Designing a nanobody against a CheY-like chemotaxis protein

The target is a CheY-like chemotaxis protein from Alphaproteobacteria, or possibly one domain of it.

Target sequence: MNALTQLAARSRVTVIDDDADGRDDLMDQLRDCDFEPSAVIGHFGQDIDRLLGEVTAQAPDFVICDHKLQPQNMASFHGLEVVRRLVEAKTAAMLLTMYQSTDRLELRAHRHVVPIIMGRDAFDPDYLGTYANVCFREIAEDPVDERRPHRTLIRVDWIDAATQNIDAVVTHWSPDHAVTLPRSCIQPSILPKLTPGSYLLGDVNIGAKSEDDLFFTNVNELVDPQSIHDLA

Starting nanobody sequence: QVQLQESGGGLVQPGGSLRLSCAASGSTSSIDFMGWYRQDPGKGRELVALIESDLQRFYAGSVKGRFTISRDNAKNTVYLEMSSLKPEDTAVYYCNALMASRGGPPEHFWGQGTQVTVSS

This is the structural model for those sequences.
Amino acid sequence: MNALTQLAARSRVTVIDDDADGRDDLMDQLRDCDFEPSAVIGHFGQDIDRLLGEVTAQAPDFVICDHKLQPQNMASFHGLEVVRRLVEAKTAAMLLTMYQSTDRLELRAHRHVVPIIMGRDAFDPDYLGTYANVCFREIAEDPVDERRPHRTLIRVDWIDAATQNIDAVVTHWSPDHAVTLPRSCIQPSILPKLTPGSYLLGDVNIGAKSEDDLFFTNVNELVDPQSIHDLA
Amino acid sequence: QVQLQESGGGLVQPGGSLRLSCAASGSTSSIDFMGWYRQDPGKGRELVALIESDLQRFYAGSVKGRFTISRDNAKNTVYLEMSSLKPEDTAVYYCNALMASRGGPPEHFWGQGTQVTVSS
């Protein structure tokens, strides 16, 4: 296995998916691409440590984890947390998701700790080495440009009264495209001070190619209105 | 497409001045915004100054009143005039260009960076 830039042929790939048919199909596709897949099977409840122990026992070179593990009773936690824990422990891992509307804010709130998330329809095992490279770069603390955070401006356009989530524009990402920023991404001490038209500073991966790949950290500074100047 | 080349960095004493330039080449007609970021060793990049159009500019609080961003559209060049430089301004300065109005996903282009060192 190429620990720095790519997976080698016959790399060990652990698959975590509660749906046996989807899991077996993915494993067959991985074998067709000359990888060595193994599965994690069982019922773990809330015991993420036991699941992670079974993953570690397989000594994987890469892990593919489905986000929803509840429907077939594999776990009460989401795959997002599994991937976060694996990457924290320096194991390359990716998340597969259906991008259901109820998941998008959860994923955005944690996108910074999950190097690669992919829709199941977009996943192509011929490109697994490319997906894994994103993880290897992140683990080496040299993230790909699309995942490199920069401290930049965030404009608040609207605040949802019920949830306190905000519609925001990252002006140096896409000046005409509002994205919903979950309130959990914003430092609590500045939430009560926000109004439509406020500017914030935060760390954002402005190289992201789509809204779903954006992440926000250290959103912790309300900009003094006098720092914004018109030329005319 | 777009390539950015910074110049004008160097070693300067506190209180001194420098002028950074960022020349854009390639498919430059669609560049919407240009700005300057800087990066200390071991830290992430932070926005220093942004010019969204000839109508609006932003300056980080730490540089307000000392730095001026300007753009020469005929030369496809953005400038950062830095005065009253402090040791805290020591960093690699990166130019960034955004192409957001092309009808596709936003594209960002970065220069290779120019070193500014402020020390006695």

The site spans the target's H150 to L153 strand, its loop around H172 and W173, nearby I206, and its C-terminal tail. Both chains are numbered sequentially, without an antibody scheme, and "position" always refers to the binder. All complexes are computer models, so both contacts and binding outcomes are predictions. Each design is built on, and compared with, the best so far, called the incumbent.

1. Would R to F at position 57, A to F at position 100 and H to Y at position 108 be worth keeping? In CDR2, the arginine touches target L231 and shares a backbone hydrogen bond with H229. In CDR3, the alanine touches target P175, while the histidine meets H172 and I206 and hydrogen-bonds to their backbones. No, predicted binding declines sharply. No reliable pose emerges; the larger rings may crowd the interface, but none can be singled out.

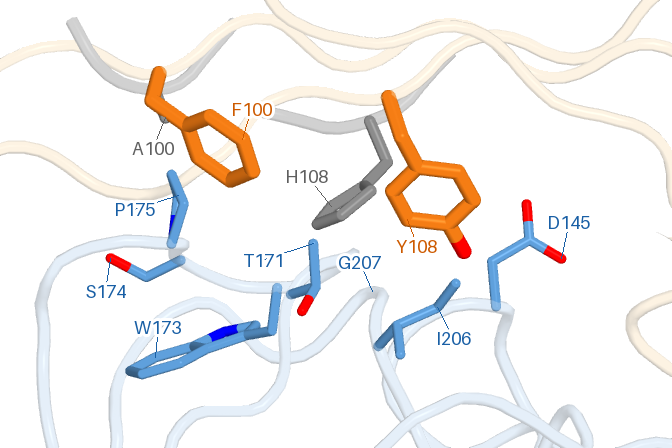
Changes H to Y at position 108 and A to F at position 100 near target W173, P175 and I206, with old side chains gray, new ones orange and target residues blue. The close-ups each come from a single predicted structure, whose polar contacts are dashed; the text follows the consensus of the predictions, so the two can differ.

2. Would binding suffer from Y to F at position 59, where the CDR2 tyrosine leans on target H229? No, it is predicted to hold steady, and the incumbent stays. The phenylalanine rests against target Q226 instead, suggesting that the hydroxyl contributes little.

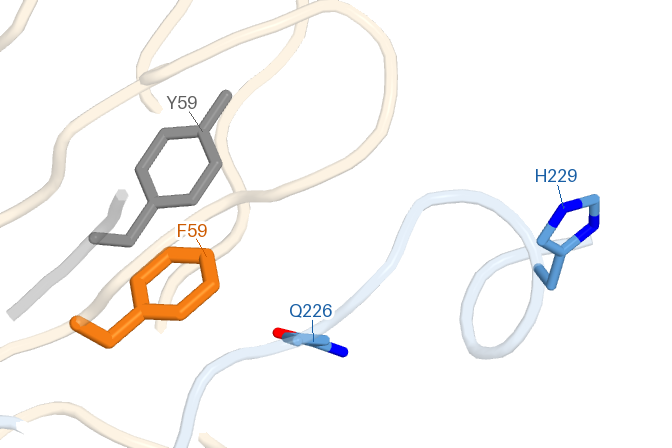
Y to F at position 59, with target Q226 and H229.

3. Do R to D at position 57 and L to F at position 98 affect binding? The arginine meets target H229 and L231, and the CDR3 leucine lies against H172 and W173. They seem to: modeled binding weakens, and neither is kept. With no dependable pose, the cause is uncertain. Aspartate may pack poorly against a leucine, or the rigid phenylalanine may fit the target loop badly.

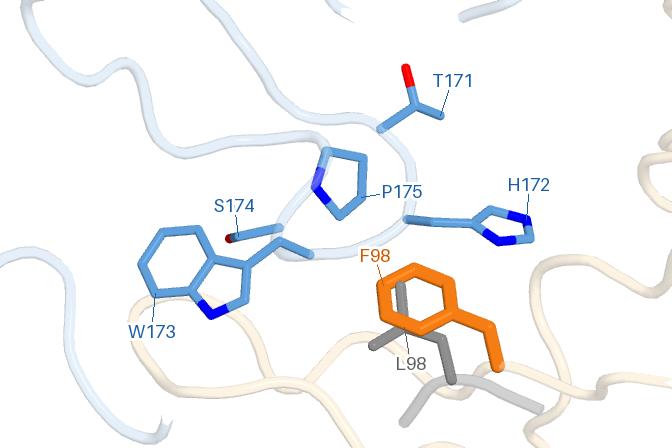
L to F at position 98, with target T171 through P175.

4. Do L to M at position 50, L to I at position 55 and L to Y at position 98 reduce the binder's hold? The first two, in CDR2, respectively touch target H172 and graze L231; the third meets H172 and W173. Yes, the predicted hold is reduced, so all are dropped. The binder cannot be placed confidently. An aromatic at position 98 is again a suspect, though never tested alone.

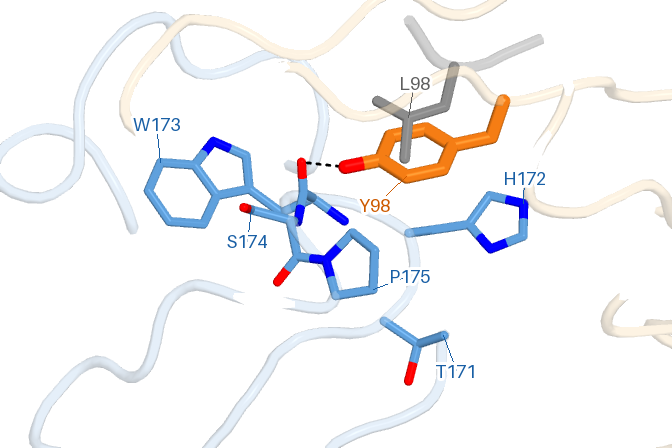
L to Y at position 98, with target T171 through P175.

5. Would F to E at position 33 be worth adopting, where the CDR1 ring rests on target P175? No, computed binding declines, and phenylalanine stays. The new contacts are unresolved, but aromatic rings pack well against proline, and a carboxylate probably loses that packing while being costly to shield from water.

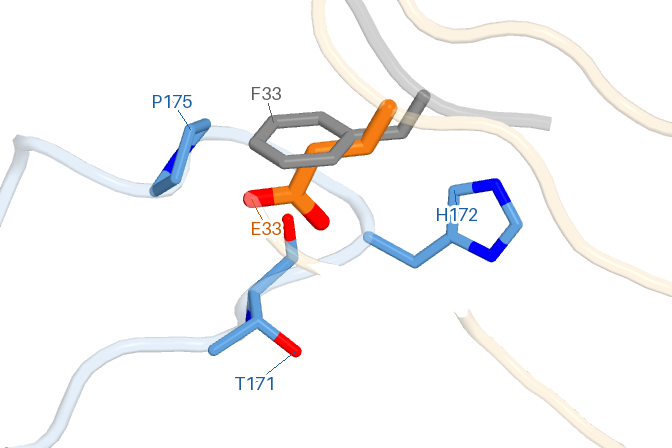
F to E at position 33, with target T171, H172 and P175.

6. Would binding suffer from S to K at position 53, a CDR2 site with no lasting target contact? No, it is expected to stay level, and the incumbent stands. Binder F33 gains contact with target T171, and binder F58 with target L201 and V223, to no clear benefit. The lysine finds no steady partner and probably faces solvent.

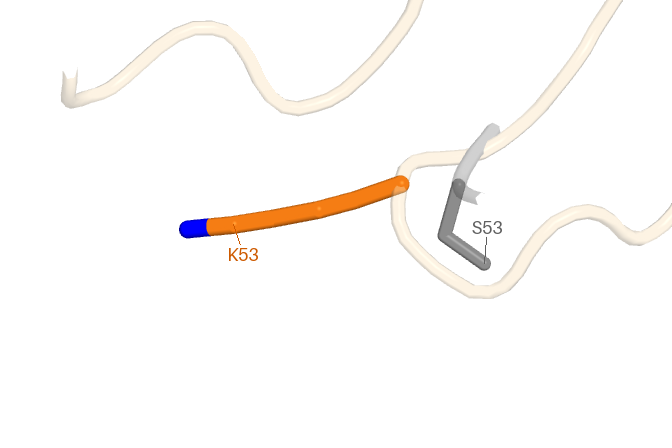
S to K at position 53, with no target residue near enough to draw.

7. Do F to L at position 58 and Y to F at position 59 affect binding? In CDR2, the phenylalanine sits among target L153, S227 and I228, and the tyrosine touches H229. They appear to: predicted binding weakens, and the pair is set aside. No trustworthy pose results. Since the change at position 59 is neutral alone, the likelier cause is leucine filling less of the space between the target's strand and tail.

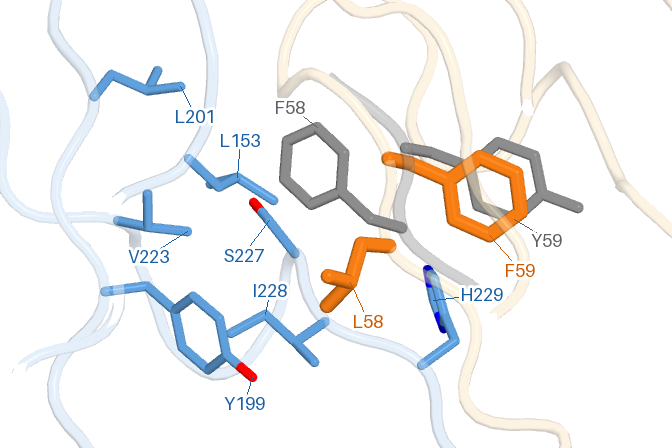
F to L at position 58 and Y to F at position 59, with target L153, S227, I228 and H229.

8. Does Q to E at position 56 loosen the hold, given that this CDR2 glutamine only brushes target Y199 and I228 through L231? No, the modeled hold is about the same, and the incumbent remains. Glutamate just skims target Y199 and H229, perhaps too loosely for its charge to matter.

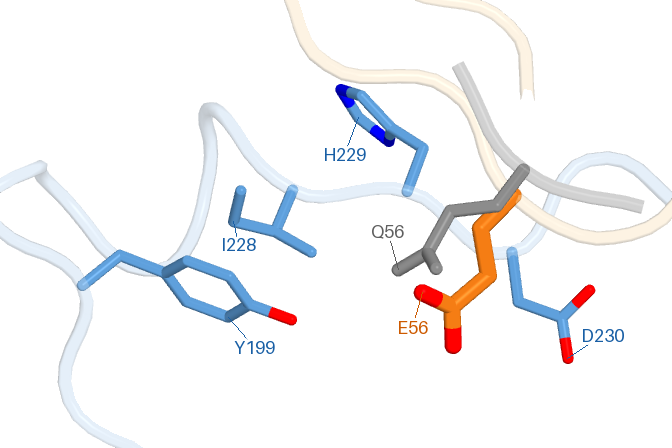
Q to E at position 56, with target Y199, I228, H229 and D230.

9. Would F to P at position 58 be worth keeping, replacing the ring that touches target L153, S227 and I228? No, predicted binding falls steeply, and the change is discarded. There is no credible pose to inspect. Proline removes both the aromatic surface and a backbone hydrogen-bond donor, so it plausibly spoils the packing and distorts the binder's strand as well.

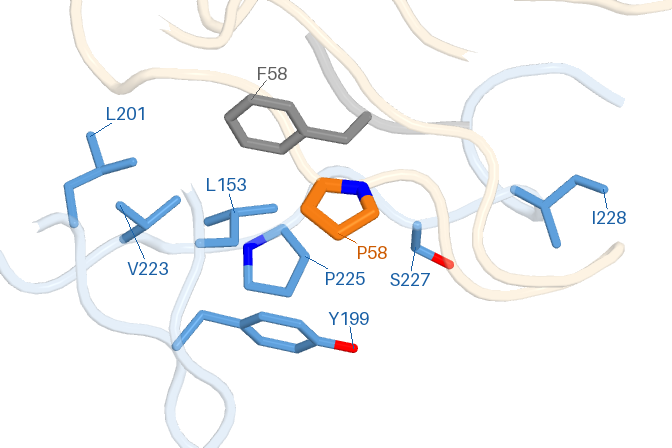
F to P at position 58, with target L153, Y199, S227 and I228.

10. Would binding suffer from G to L at position 35 and H to Q at position 108? The CDR1 glycine scarcely reaches target H172, while the histidine touches and hydrogen-bonds to H172 and I206. Yes, it is predicted to suffer, and neither is kept. The pose is uncertain. Leucine may crowd target H172, or glutamine may replace the ring poorly.

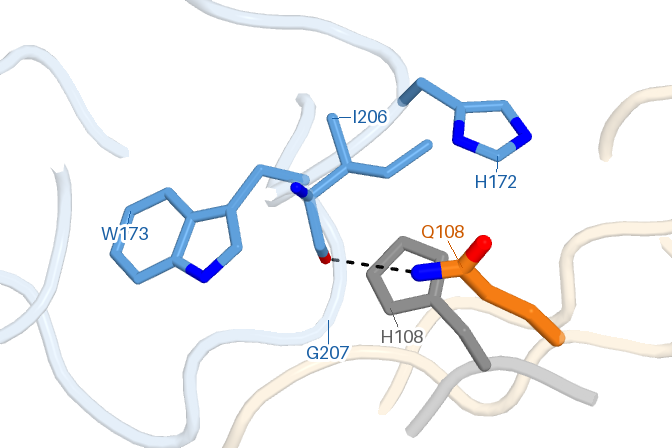
H to Q at position 108, with target H172, W173, I206 and G207.

11. Does Q to R at position 56 affect binding, where glutamine lightly touches target Y199 and the tail? It seems to: computed binding improves, and this design becomes the incumbent. Arginine lies against target I228 and forms a salt bridge with D230, despite the like charge of target R155 nearby. Binder K64 also pairs with target D224, and binder F58 reaches target V223. The longer, positive side chain probably engages the tail better than glutamine or glutamate can.

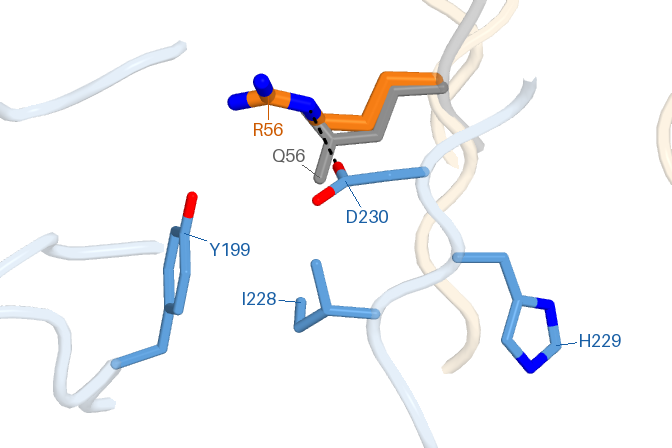
Q to R at position 56, with target Y199, I228, H229 and D230.

12. Does L to V at position 98 reduce the hold, where leucine spans target H172 and W173? Yes, the predicted hold is reduced, so the incumbent is unchanged. Valine still touches target H172 but falls short of W173, and losing that nonpolar contact is the likely cost.

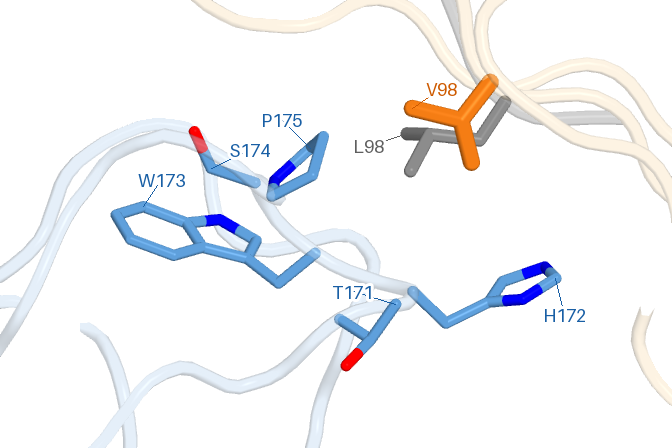
L to V at position 98, with target T171 through P175.

13. Would Y to G at position 59 be worth adopting? The tyrosine now touches target H229 and makes a backbone hydrogen bond with S227. Not especially; modeled binding barely changes, and tyrosine stays. Glycine has no stable contact, and other links to the tail disappear, including the salt bridge from binder R56, while binder L47 gains target L153. Neither the ring nor that bridge seems essential.

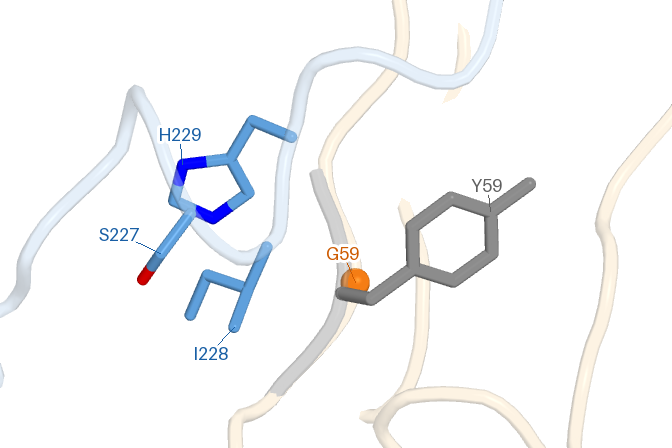
Y to G at position 59, with target S227, I228 and H229.

14. Would binding suffer from L to G at position 55, L to V at position 98 and P to A at position 106? The first leucine now touches target L231, the second H172 and W173, and the CDR3 proline W173. No, predicted binding improves, and all three enter the incumbent. The pose shifts: alanine hydrogen-bonds backbone to backbone with target W173, valine keeps H172, and glycine grazes Q226 and I228. Binder R57 switches its backbone bond to target Q226, binder F58 gains target Y199, and binder R56 loses its salt bridge. Alanine has the amide hydrogen that proline lacks, which may offset a valine that is unfavorable alone, but the credit cannot be divided.

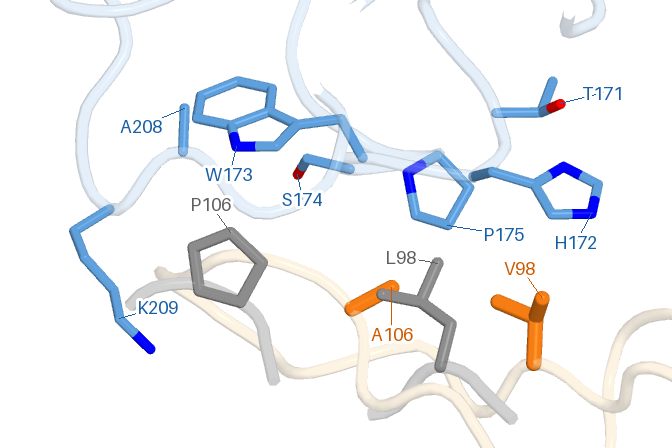
L to V at position 98 and P to A at position 106, with target H172, W173 and K209.

15. Does D to E at position 32 affect binding, when this CDR1 aspartate has no regular target partner? It seems to: computed binding improves, and the change is carried forward. Glutamate reaches target P175, probably thanks to its extra methylene. Binder S101 and G103 gain hydrogen bonds to target D176 and H177, while binder A100 and H108 lose contacts, so a resettled CDR3 may also contribute.

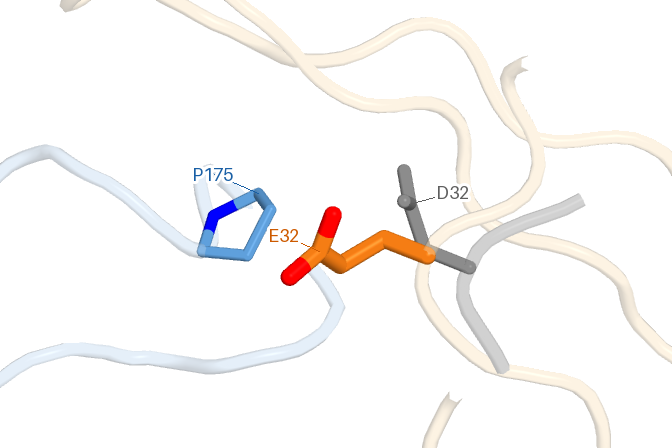
D to E at position 32, with target P175.

16. Do S to V at position 101 and H to N at position 108 weaken the hold? The CDR3 serine hydrogen-bonds to target S174 and D176, and the histidine now only skims H172 and I206. No, the predicted hold becomes firmer, and both join the incumbent. Asparagine nestles against target H172 and hydrogen-bonds to its backbone. Valine has no steady partner, and binder G103 and G104 lose their hydrogen bonds to the target. The compact amide may outweigh those losses, though neither change is tested alone.

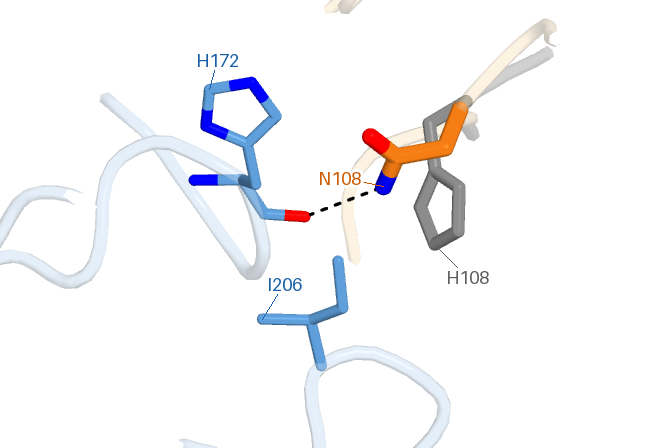
H to N at position 108, with target H172 and I206.

17. Would P to G at position 105 be worth keeping, where the CDR3 proline lies against target W173 and K209? Not especially; expected binding barely moves, and proline stays. The glycine backbone hydrogen-bonds to target S174, and other binder residues gain packing against target H172 and T152, perhaps balancing the lost ring.

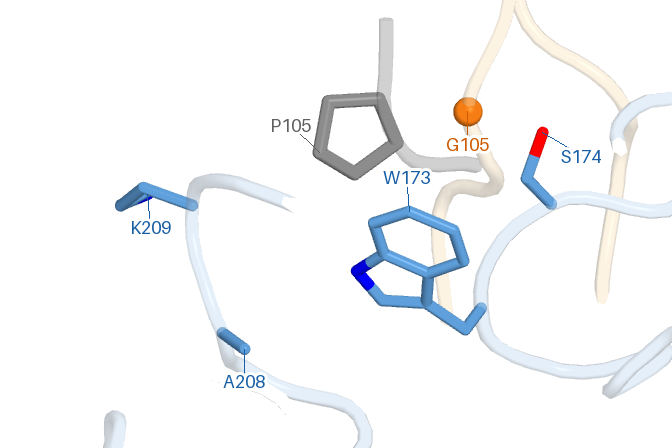
P to G at position 105, with target W173, S174, A208 and K209.

The best overall is design 16, predicted to bind far better than the start. It carries binder E32, G55, R56, V98, V101, A106 and N108.

Final sequence: QVQLQESGGGLVQPGGSLRLSCAASGSTSSIEFMGWYRQDPGKGRELVALIESDGRRFYAGSVKGRFTISRDNAKNTVYLEMSSLKPEDTAVYYCNAVMAVRGGPAENFWGQGTQVTVSS

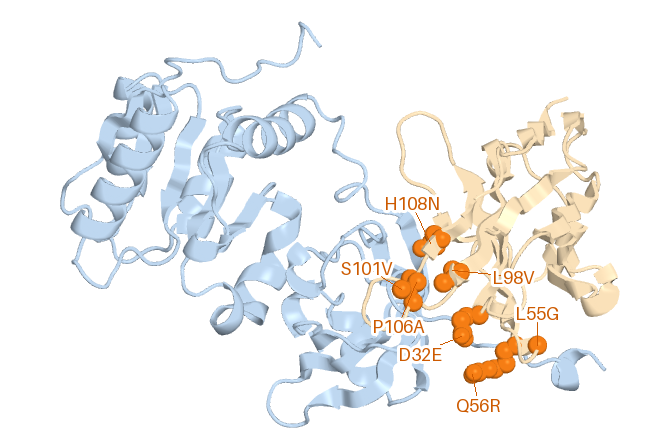
The whole final complex, with the target pale blue, the binder pale orange and side chains that differ from the start as orange spheres.

What, then, does this target want from a binder? The predictions favor one that engages its strand, loop and tail together. At the strand, the backbones of binder framework residues R45 and L47 pair with target R151, while binder Y37 hydrogen-bonds to target T152 and H172. These contacts appear in both the starting and final models, though no design tests them.

At the loop, the favored design surrounds target H172 with aliphatic side chains at positions 50 and 98 and small amides at positions 96 and 108. The predictions also prefer phenylalanine at position 33, glutamate over aspartate at position 32, and a maintained grip on target W173, supplied in the end by binder P105 and the backbone of binder A106.

Toward the tail, they favor an aromatic ring at position 58, against target L153, Y199 and P225, and a long hydrogen-bond donor at position 56, where arginine finally bonds to target Y199. Positions 53, 59 and 105 tolerate the single changes tried.

The predictions argue against proline at position 58, glutamate at position 33, and shortening position 98 to valine on its own. Leucine at position 58 and larger aromatics at positions 98, 100 and 108 also look unfavorable, although that evidence comes only from combined changes.